Fitting a nanobody to ThiS

A surface that mixes oily and polar groups poses a chemical problem: a binder has to cover the hydrocarbon without leaving nearby amides and charges short of partners. This site on the thiamine biosynthesis protein ThiS, from Bacteroidota, has just such a mixture, spread over strands and a neighboring helix.

The target sequence is MEISINQQLTEIAENVSVQKLLSSLFSNPSKGIAIAINQSIIPKSQWEERILLPDDKVTLIRATQGG

The starting nanobody is QWQLVESGGGLVQAGGSLRLSCTASGFTHFILEMGWYRQTAGNEREWVALIDLFFGPRYADSVKGRFTISRDNAKNTVYLQMNSLKPEDTAVYYCTATAMDLIDGRKRTYWGQGTPVTVSS

Co-folded model of the target and the binder:
Amino acid sequence: MEISINQQLTEIAENVSVQKLLSSLFSNPSKGIAIAINQSIIPKSQWEERILLPDDKVTLIRATQGG
Amino acid sequence: QWQLVESGGGLVQAGGSLRLSCTASGFTHFILEMGWYRQTAGNEREWVALIDLFFGPRYADSVKGRFTISRDNAKNTVYLQMNSLKPEDTAVYYCTATAMDLIDGRKRTYWGQGTPVTVSS
């Protein structure tokens, strides 16, 4: 299925959680990464339960630490 | 098959400017980083500039202040604005991209065919 990640149209598998997406992109996603979907911040407590939907607009934000 | 297509090279006089571009086409992967290396005859390929999705641009000391890298994520295109060009900037410029296949979880690095730049005095 197709989503956008930081404006890049990207193909992912179906039934992928936010946690699974972030783990595939980063070795330690809880450190300094924030995620918004369709302009709404997804709190870390919801990452395992939030399933990506077709055409979701994902924004990955490097939160913080001097950069 | 996806590939990197470079353009914008050529011949320019010292002090002049060129703008290189490189587009990743035919892709379904998530591109994390794009950039440029260059090579002169008989020498190793030299890093010029890289732009990461999160950390922004980084430059080799030899081009800092003269070259500017930028990226259009929607077009999967990276640009290198080269100003105040010197004869020592003469090289073949290679585009590179690092992308993640989010279906199989593999990260791969890709290279373009190269675009020659000649700076005459």

All structures and binding changes here come from a model's predictions, not from measurements. Residues are numbered sequentially along each chain, without an antibody numbering scheme.

At the start, the binder's CDR1 loop lies against target I5, Q8, E11 and L25. CDR2 meets target F26, L60 and R62, while CDR3 covers target T10 through I12 and reaches L25. Each step mutates the running best, which begins as this nanobody.

What happens with I to D at position 31? The variant is predicted to bind far worse. Binder I31, in CDR1, makes a backbone hydrogen bond to target Q8. Aspartate could in principle keep that bond, but the model cannot place the variant reliably, so the cause is unclear.

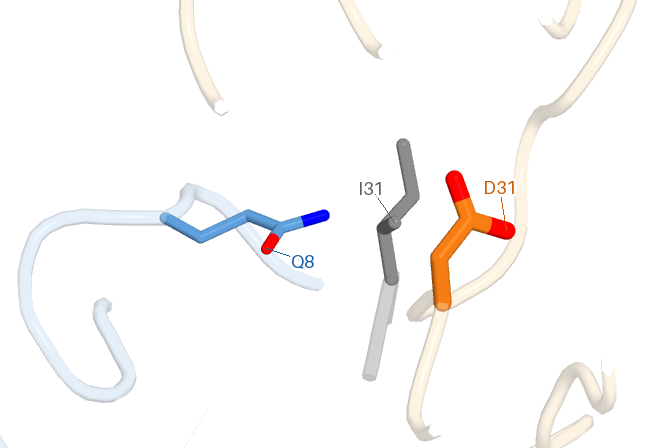
I to D at position 31 is shown near target Q8, with the old side chain gray, the new one orange and target residues blue. These views use one predicted model apiece and draw its polar contacts as dashes; a bond that most other predictions lack is treated as absent in the text.

How does F to T at position 30 fare alongside L to T at position 53? The pair scores far below the start. Binder F30 rests on target I5, Q8 and L25, while binder L53 grazes target N6. With two threonines, no dependable arrangement emerges. Lost hydrophobic surface may be responsible, though neither mutation can be singled out.

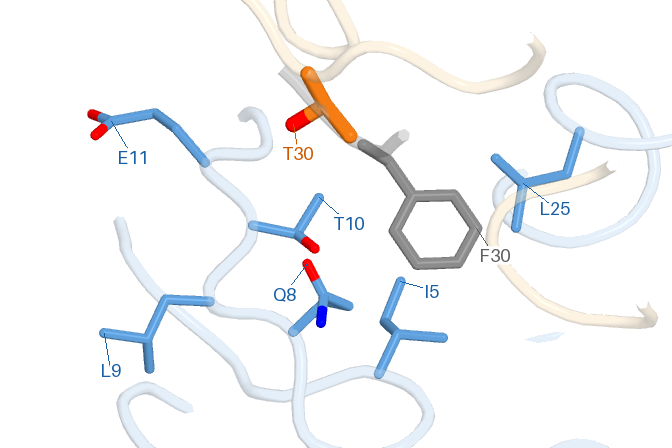
F to T at position 30 is shown with target I5, Q8 through E11, and L25.

What about F to L at position 30? This is predicted to bind better and becomes the running best. Leucine keeps the ring's contacts with target I5 and Q8, and trades target L25 for packing and a backbone hydrogen bond with T10. A smaller, still oily side chain may settle more easily against the strand.

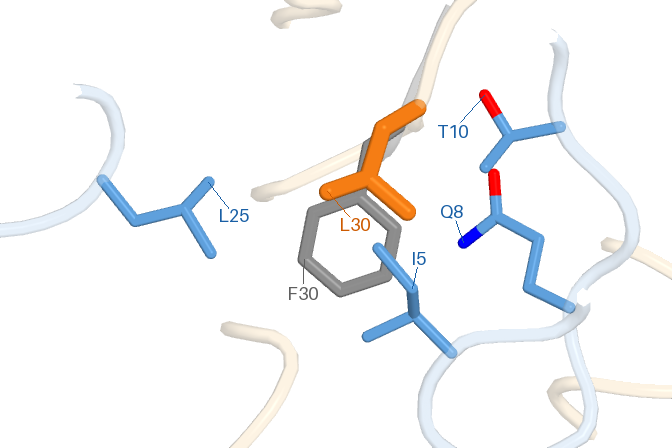
F to L at position 30 appears among target I5, Q8, T10 and L25.

What does G to T at position 56 do? It is computed to be favorable and is carried forward. Glycine has no lasting contact, and threonine only brushes target R62. Elsewhere, binder D52 gains a salt bridge to R62, binder L53 gains a backbone hydrogen bond to target N6, and binder L30 shifts from target T10 to L25. Replacing flexible glycine may help by steadying CDR2.

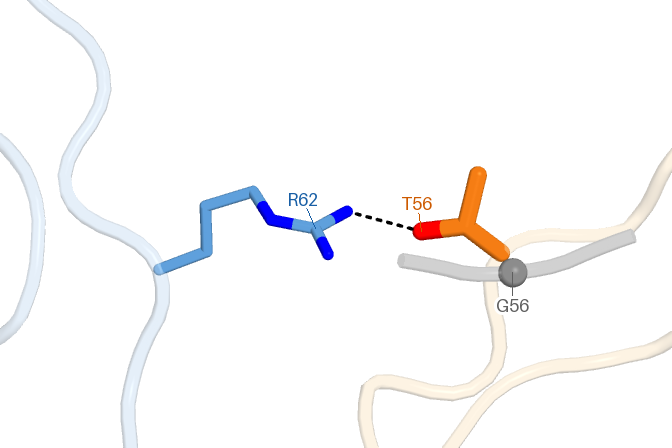
G to T at position 56 is shown beside target R62.

How does L to S at position 30 compare? It is predicted to bind worse, so leucine stays. Where leucine nestles against target I5, Q8 and L25, serine only skims them and T10. It is probably too small and polar to cover this largely oily patch.

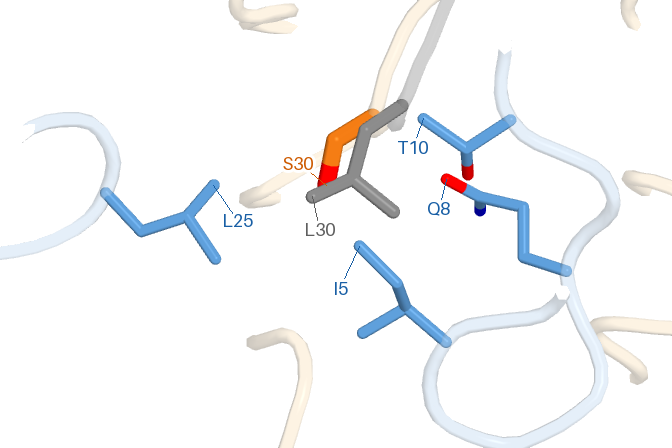
L to S at position 30 is drawn with target I5, Q8, T10 and L25.

What comes of F to M at position 54? The mutation is predicted to be harmless but brings no gain, so it is not kept. Both side chains reach from CDR2 to target F26, I33, L60, I61 and R62. Long, nonpolar methionine can apparently stand in for the ring.

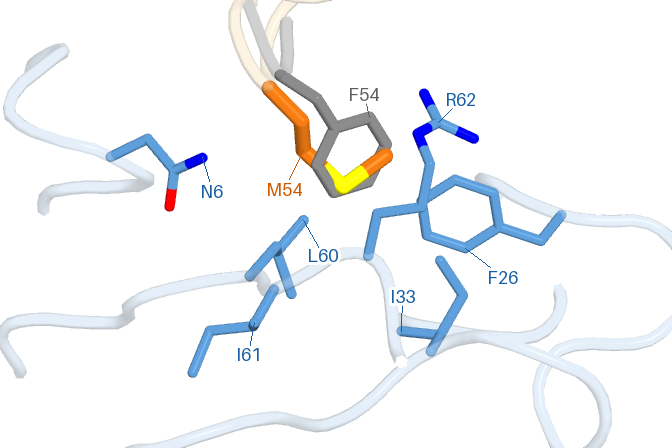
F to M at position 54 appears with target N6, F26, I33 and L60 through R62.

And L to I at position 30, with T to S at position 56? The pair scores about level with the running best, which stands. Isoleucine retains target I5 and L25 but lets go of Q8, while serine loses threonine's light touch on target R62. Keeping the oily contacts may be enough.

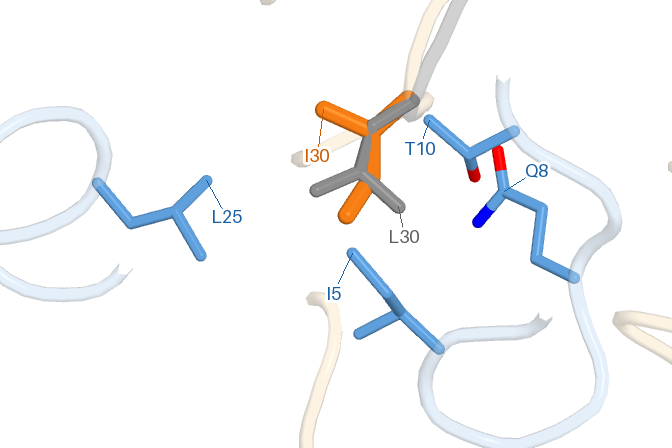
L to I at position 30 is shown against target I5, Q8, T10 and L25.

What is the effect of M to L at position 100? Predicted binding is about the same, and methionine stays. This CDR3 residue's contact moves along the target helix from S24 to L25, with no evident reward for pairing two leucines.

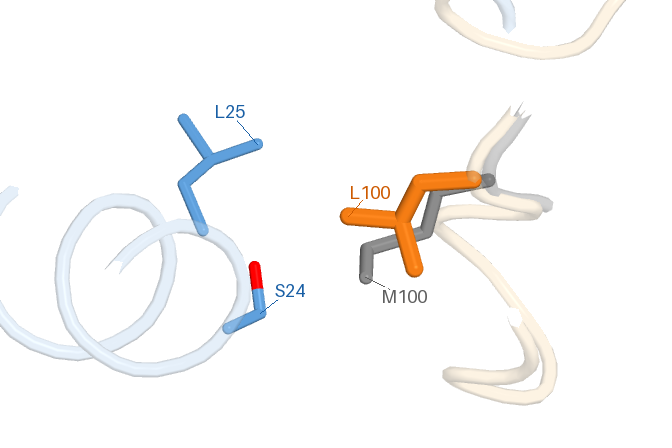
M to L at position 100 is drawn beside target S24 and L25.

How do T to D at position 28 and T to I at position 56 fare together? They are predicted to be tolerated, without displacing the running best. Aspartate keeps threonine's packing and backbone pairing with target E11 and adds a backbone hydrogen bond to target T10. Isoleucine, like threonine, just grazes target R62. Neither position seems to rely on threonine's hydroxyl.

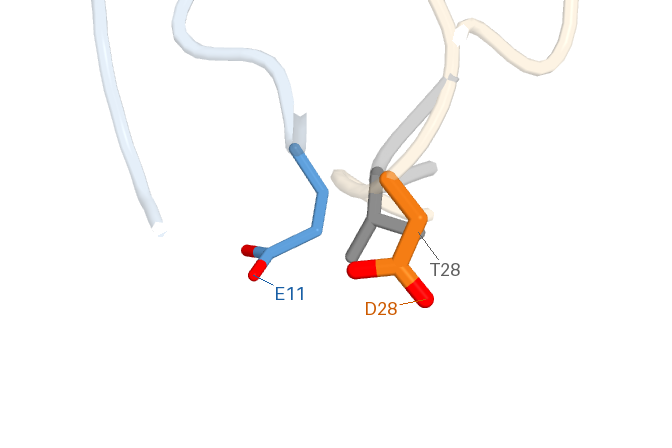
T to D at position 28 appears next to target E11.

What happens with L to K at position 30? It is predicted to be severely damaging. Lysine still lies against target I5 and L25, and makes hydrogen bonds to target Q8 and the I5 backbone. Those bonds probably fail to repay the cost of drawing a charge out of water into leucine's oily spot.

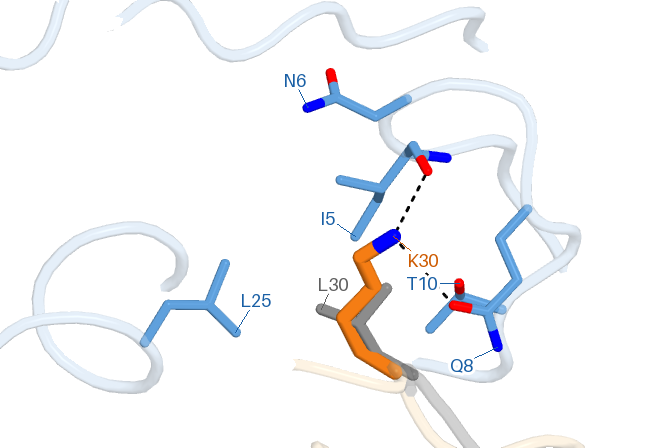
L to K at position 30 is shown with target I5, N6, Q8, T10 and L25.

What about T to D at position 56? The change is computed to be neutral, and threonine stays. A glancing contact with target R62 becomes a salt bridge, yet brings no advantage. Since serine and isoleucine are also tolerated in paired mutations, what counts here may simply be the absence of glycine.

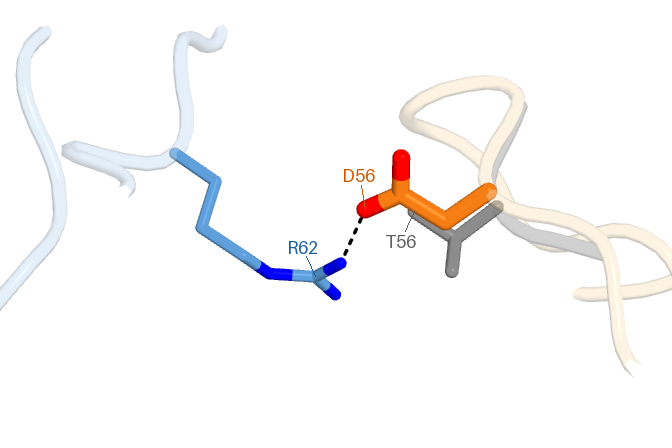
T to D at position 56 is drawn near target R62.

How does F to S at position 54 fare? It scores below the running best. Phenylalanine spans target F26, I33, L60, I61 and R62, whereas serine reaches only R62. Binder T28 also loses its backbone pairing with target E11. Together with the methionine result, this suggests that position 54 needs nonpolar bulk.

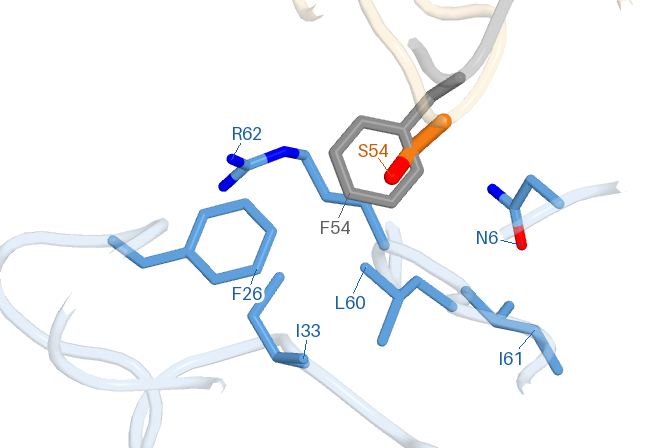
F to S at position 54 appears with target N6, F26, I33 and L60 through R62.

What comes of T to N at position 28 plus F to L at position 55? The pair is predicted to be advantageous, and both join the running best. Asparagine preserves the packing and backbone pairing with target E11, while position 55 has no persistent contact before or after. Binder M100 gains target L25, but CDR2 loses a hydrogen bond to target N6 and packing against I33. These contacts do not clearly explain the gain, and neither mutation can claim it alone.

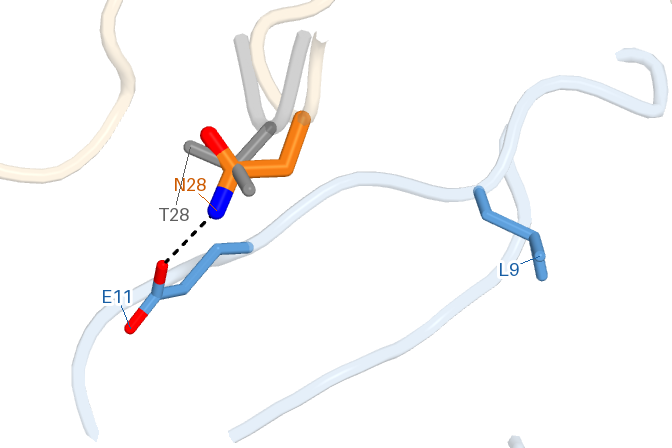
T to N at position 28 is shown beside target L9 and E11.

What does L to I at position 102 do? It is predicted to be harmful. Isoleucine keeps leucine's contacts with target T10, I12 and L21 and adds L25, while binder N28 loses its packing against target E11. Branching nearer the backbone may shift how CDR3 sits, so touching more residues need not mean fitting better.

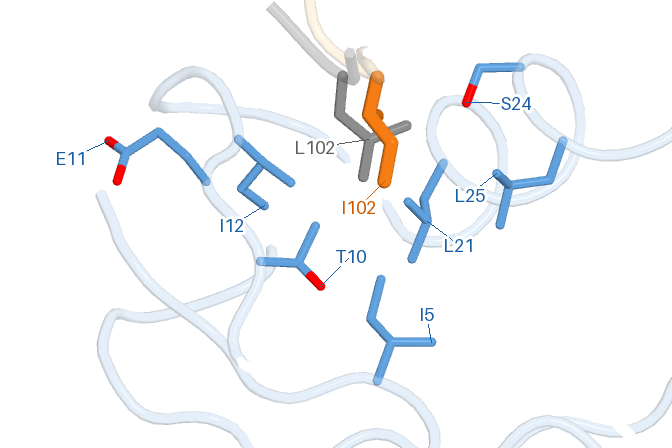
L to I at position 102 appears among target residues including T10, I12, L21 and L25.

And D to Y at position 52, with L to H at position 102? This variant is predicted to bind far worse. Tyrosine gives up the salt bridge to target R62, instead resting on target L25 and hydrogen bonding to its backbone. Histidine loses leucine's hold on target T10, I12 and L21. Either the lost charge pair or the lost oily contact could be responsible.

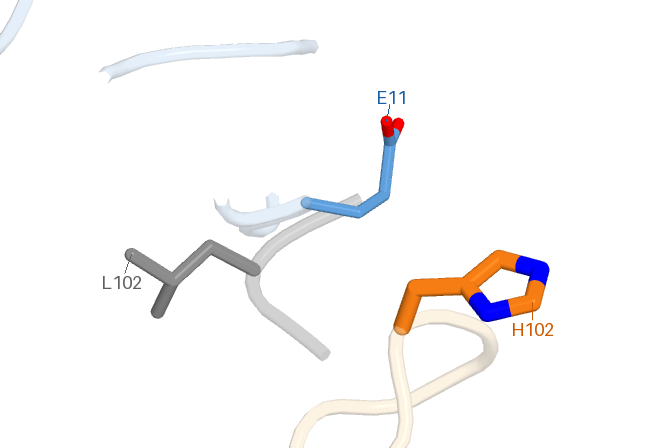
L to H at position 102 is shown near target E11, with the old binder laid onto the new pose.

How do L to Y at position 30 and I to H at position 31 compare with the running best? Together they score far below it. Tyrosine trades target L25 for T10 and hydrogen bonds to the target I5 backbone. Histidine adds packing and another hydrogen bond to target Q8. However, binder N28 loses its backbone pairing with target E11, suggesting that the bulkier pair unsettles CDR1.

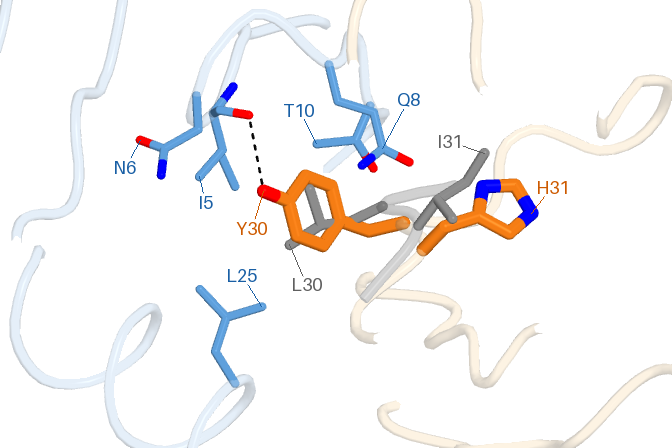
L to Y at position 30 and I to H at position 31 appear with target I5, N6, Q8, T10 and L25.

What happens when F to V at position 54 accompanies L to F at position 102? The result is computed to be strongly unfavorable. Valine keeps target L60 through R62 but misses F26. The new phenylalanine adds target I5 and L25 to leucine's contacts, while binder N28 comes away from target E11. Too little bulk in one place, too much in the other, or both may be the cause.

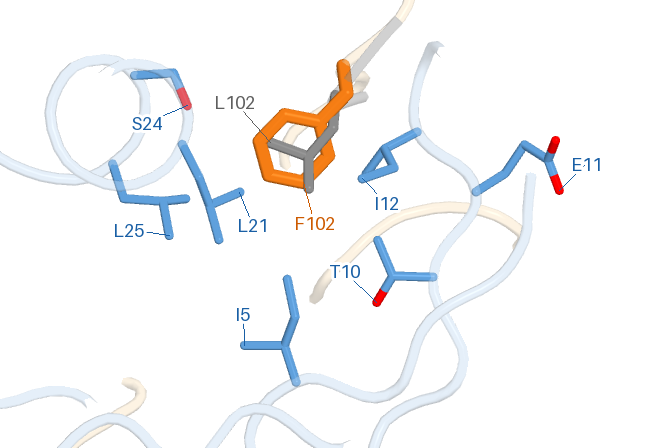
L to F at position 102 is drawn among target residues including I5, T10, I12, L21 and L25.

What about L to D at position 32 with D to E at position 52? The pair is predicted to bind much worse. Glutamate keeps the salt bridge to target R62, while position 32 loses its faint contact with target L25. CDR3 also loses packing against target L21 and L25. A new charge near the oily helix may be costly, though the longer glutamate could contribute too.

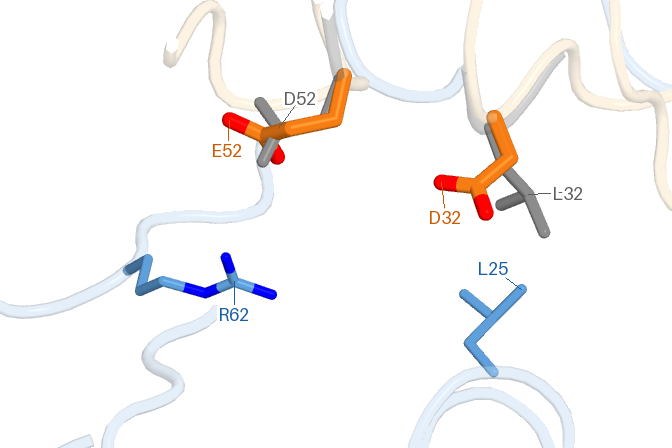
D to E at position 52 and L to D at position 32 are shown with target L25 and R62.

How does L to Y at position 53 fare? It is predicted to be highly damaging. Leucine sits against target N6, whereas the tyrosine variant cannot be placed with confidence. The ring may be too large, but there are no reliable contacts to confirm that.

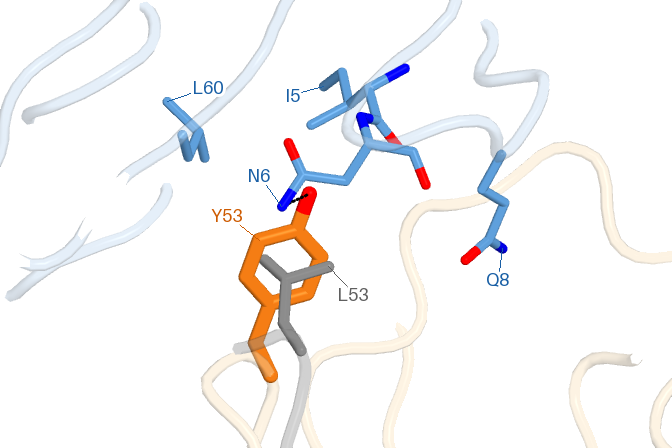
L to Y at position 53 appears with target I5, N6, Q8 and L60.

The best design overall combines T to N at position 28, F to L at positions 30 and 55, and G to T at position 56. It is predicted to bind far better than the start, with moderate confidence in the modelled interface.

Its sequence is QWQLVESGGGLVQAGGSLRLSCTASGFNHLILEMGWYRQTAGNEREWVALIDLFLTPRYADSVKGRFTISRDNAKNTVYLQMNSLKPEDTAVYYCTATAMDLIDGRKRTYWGQGTPVTVSS

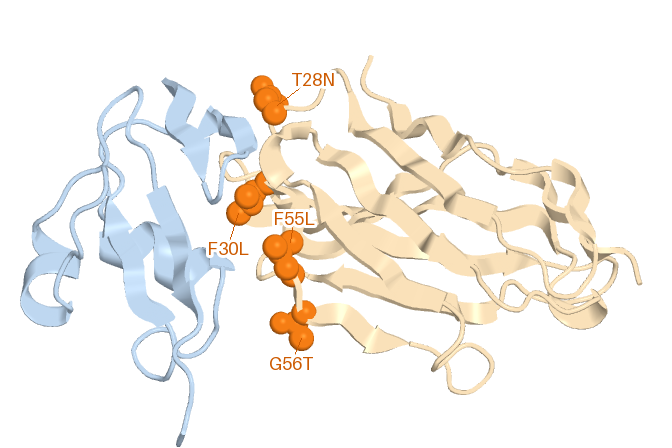
The whole final complex shows the target in pale blue and the binder in pale orange, with side chains that differ from the start as orange spheres.

The predictions favor three well-fitted hydrophobic anchors on the binder. Position 30 suits leucine, or probably isoleucine, against target I5 and L25. Position 54 suits phenylalanine or methionine, long enough to span target F26 and L60 through R62. Position 102 favors leucine, even over isoleucine, against target T10, I12 and L21.

Around these anchors, the favored design keeps backbone hydrogen bonds from binder positions 28 and 31 to target E11 and Q8, and a salt bridge from binder D52 to target R62. Binder I31, L32 and L53 are best left alone on this evidence, while position 28 accepts small polar residues and position 56 accepts several alternatives to glycine. The predictions argue against charge at positions 30 and 31, serine at 30 or 54, and tyrosine at 53. Above all, they favor matching each side chain's size and polarity to its patch over simply adding contacts.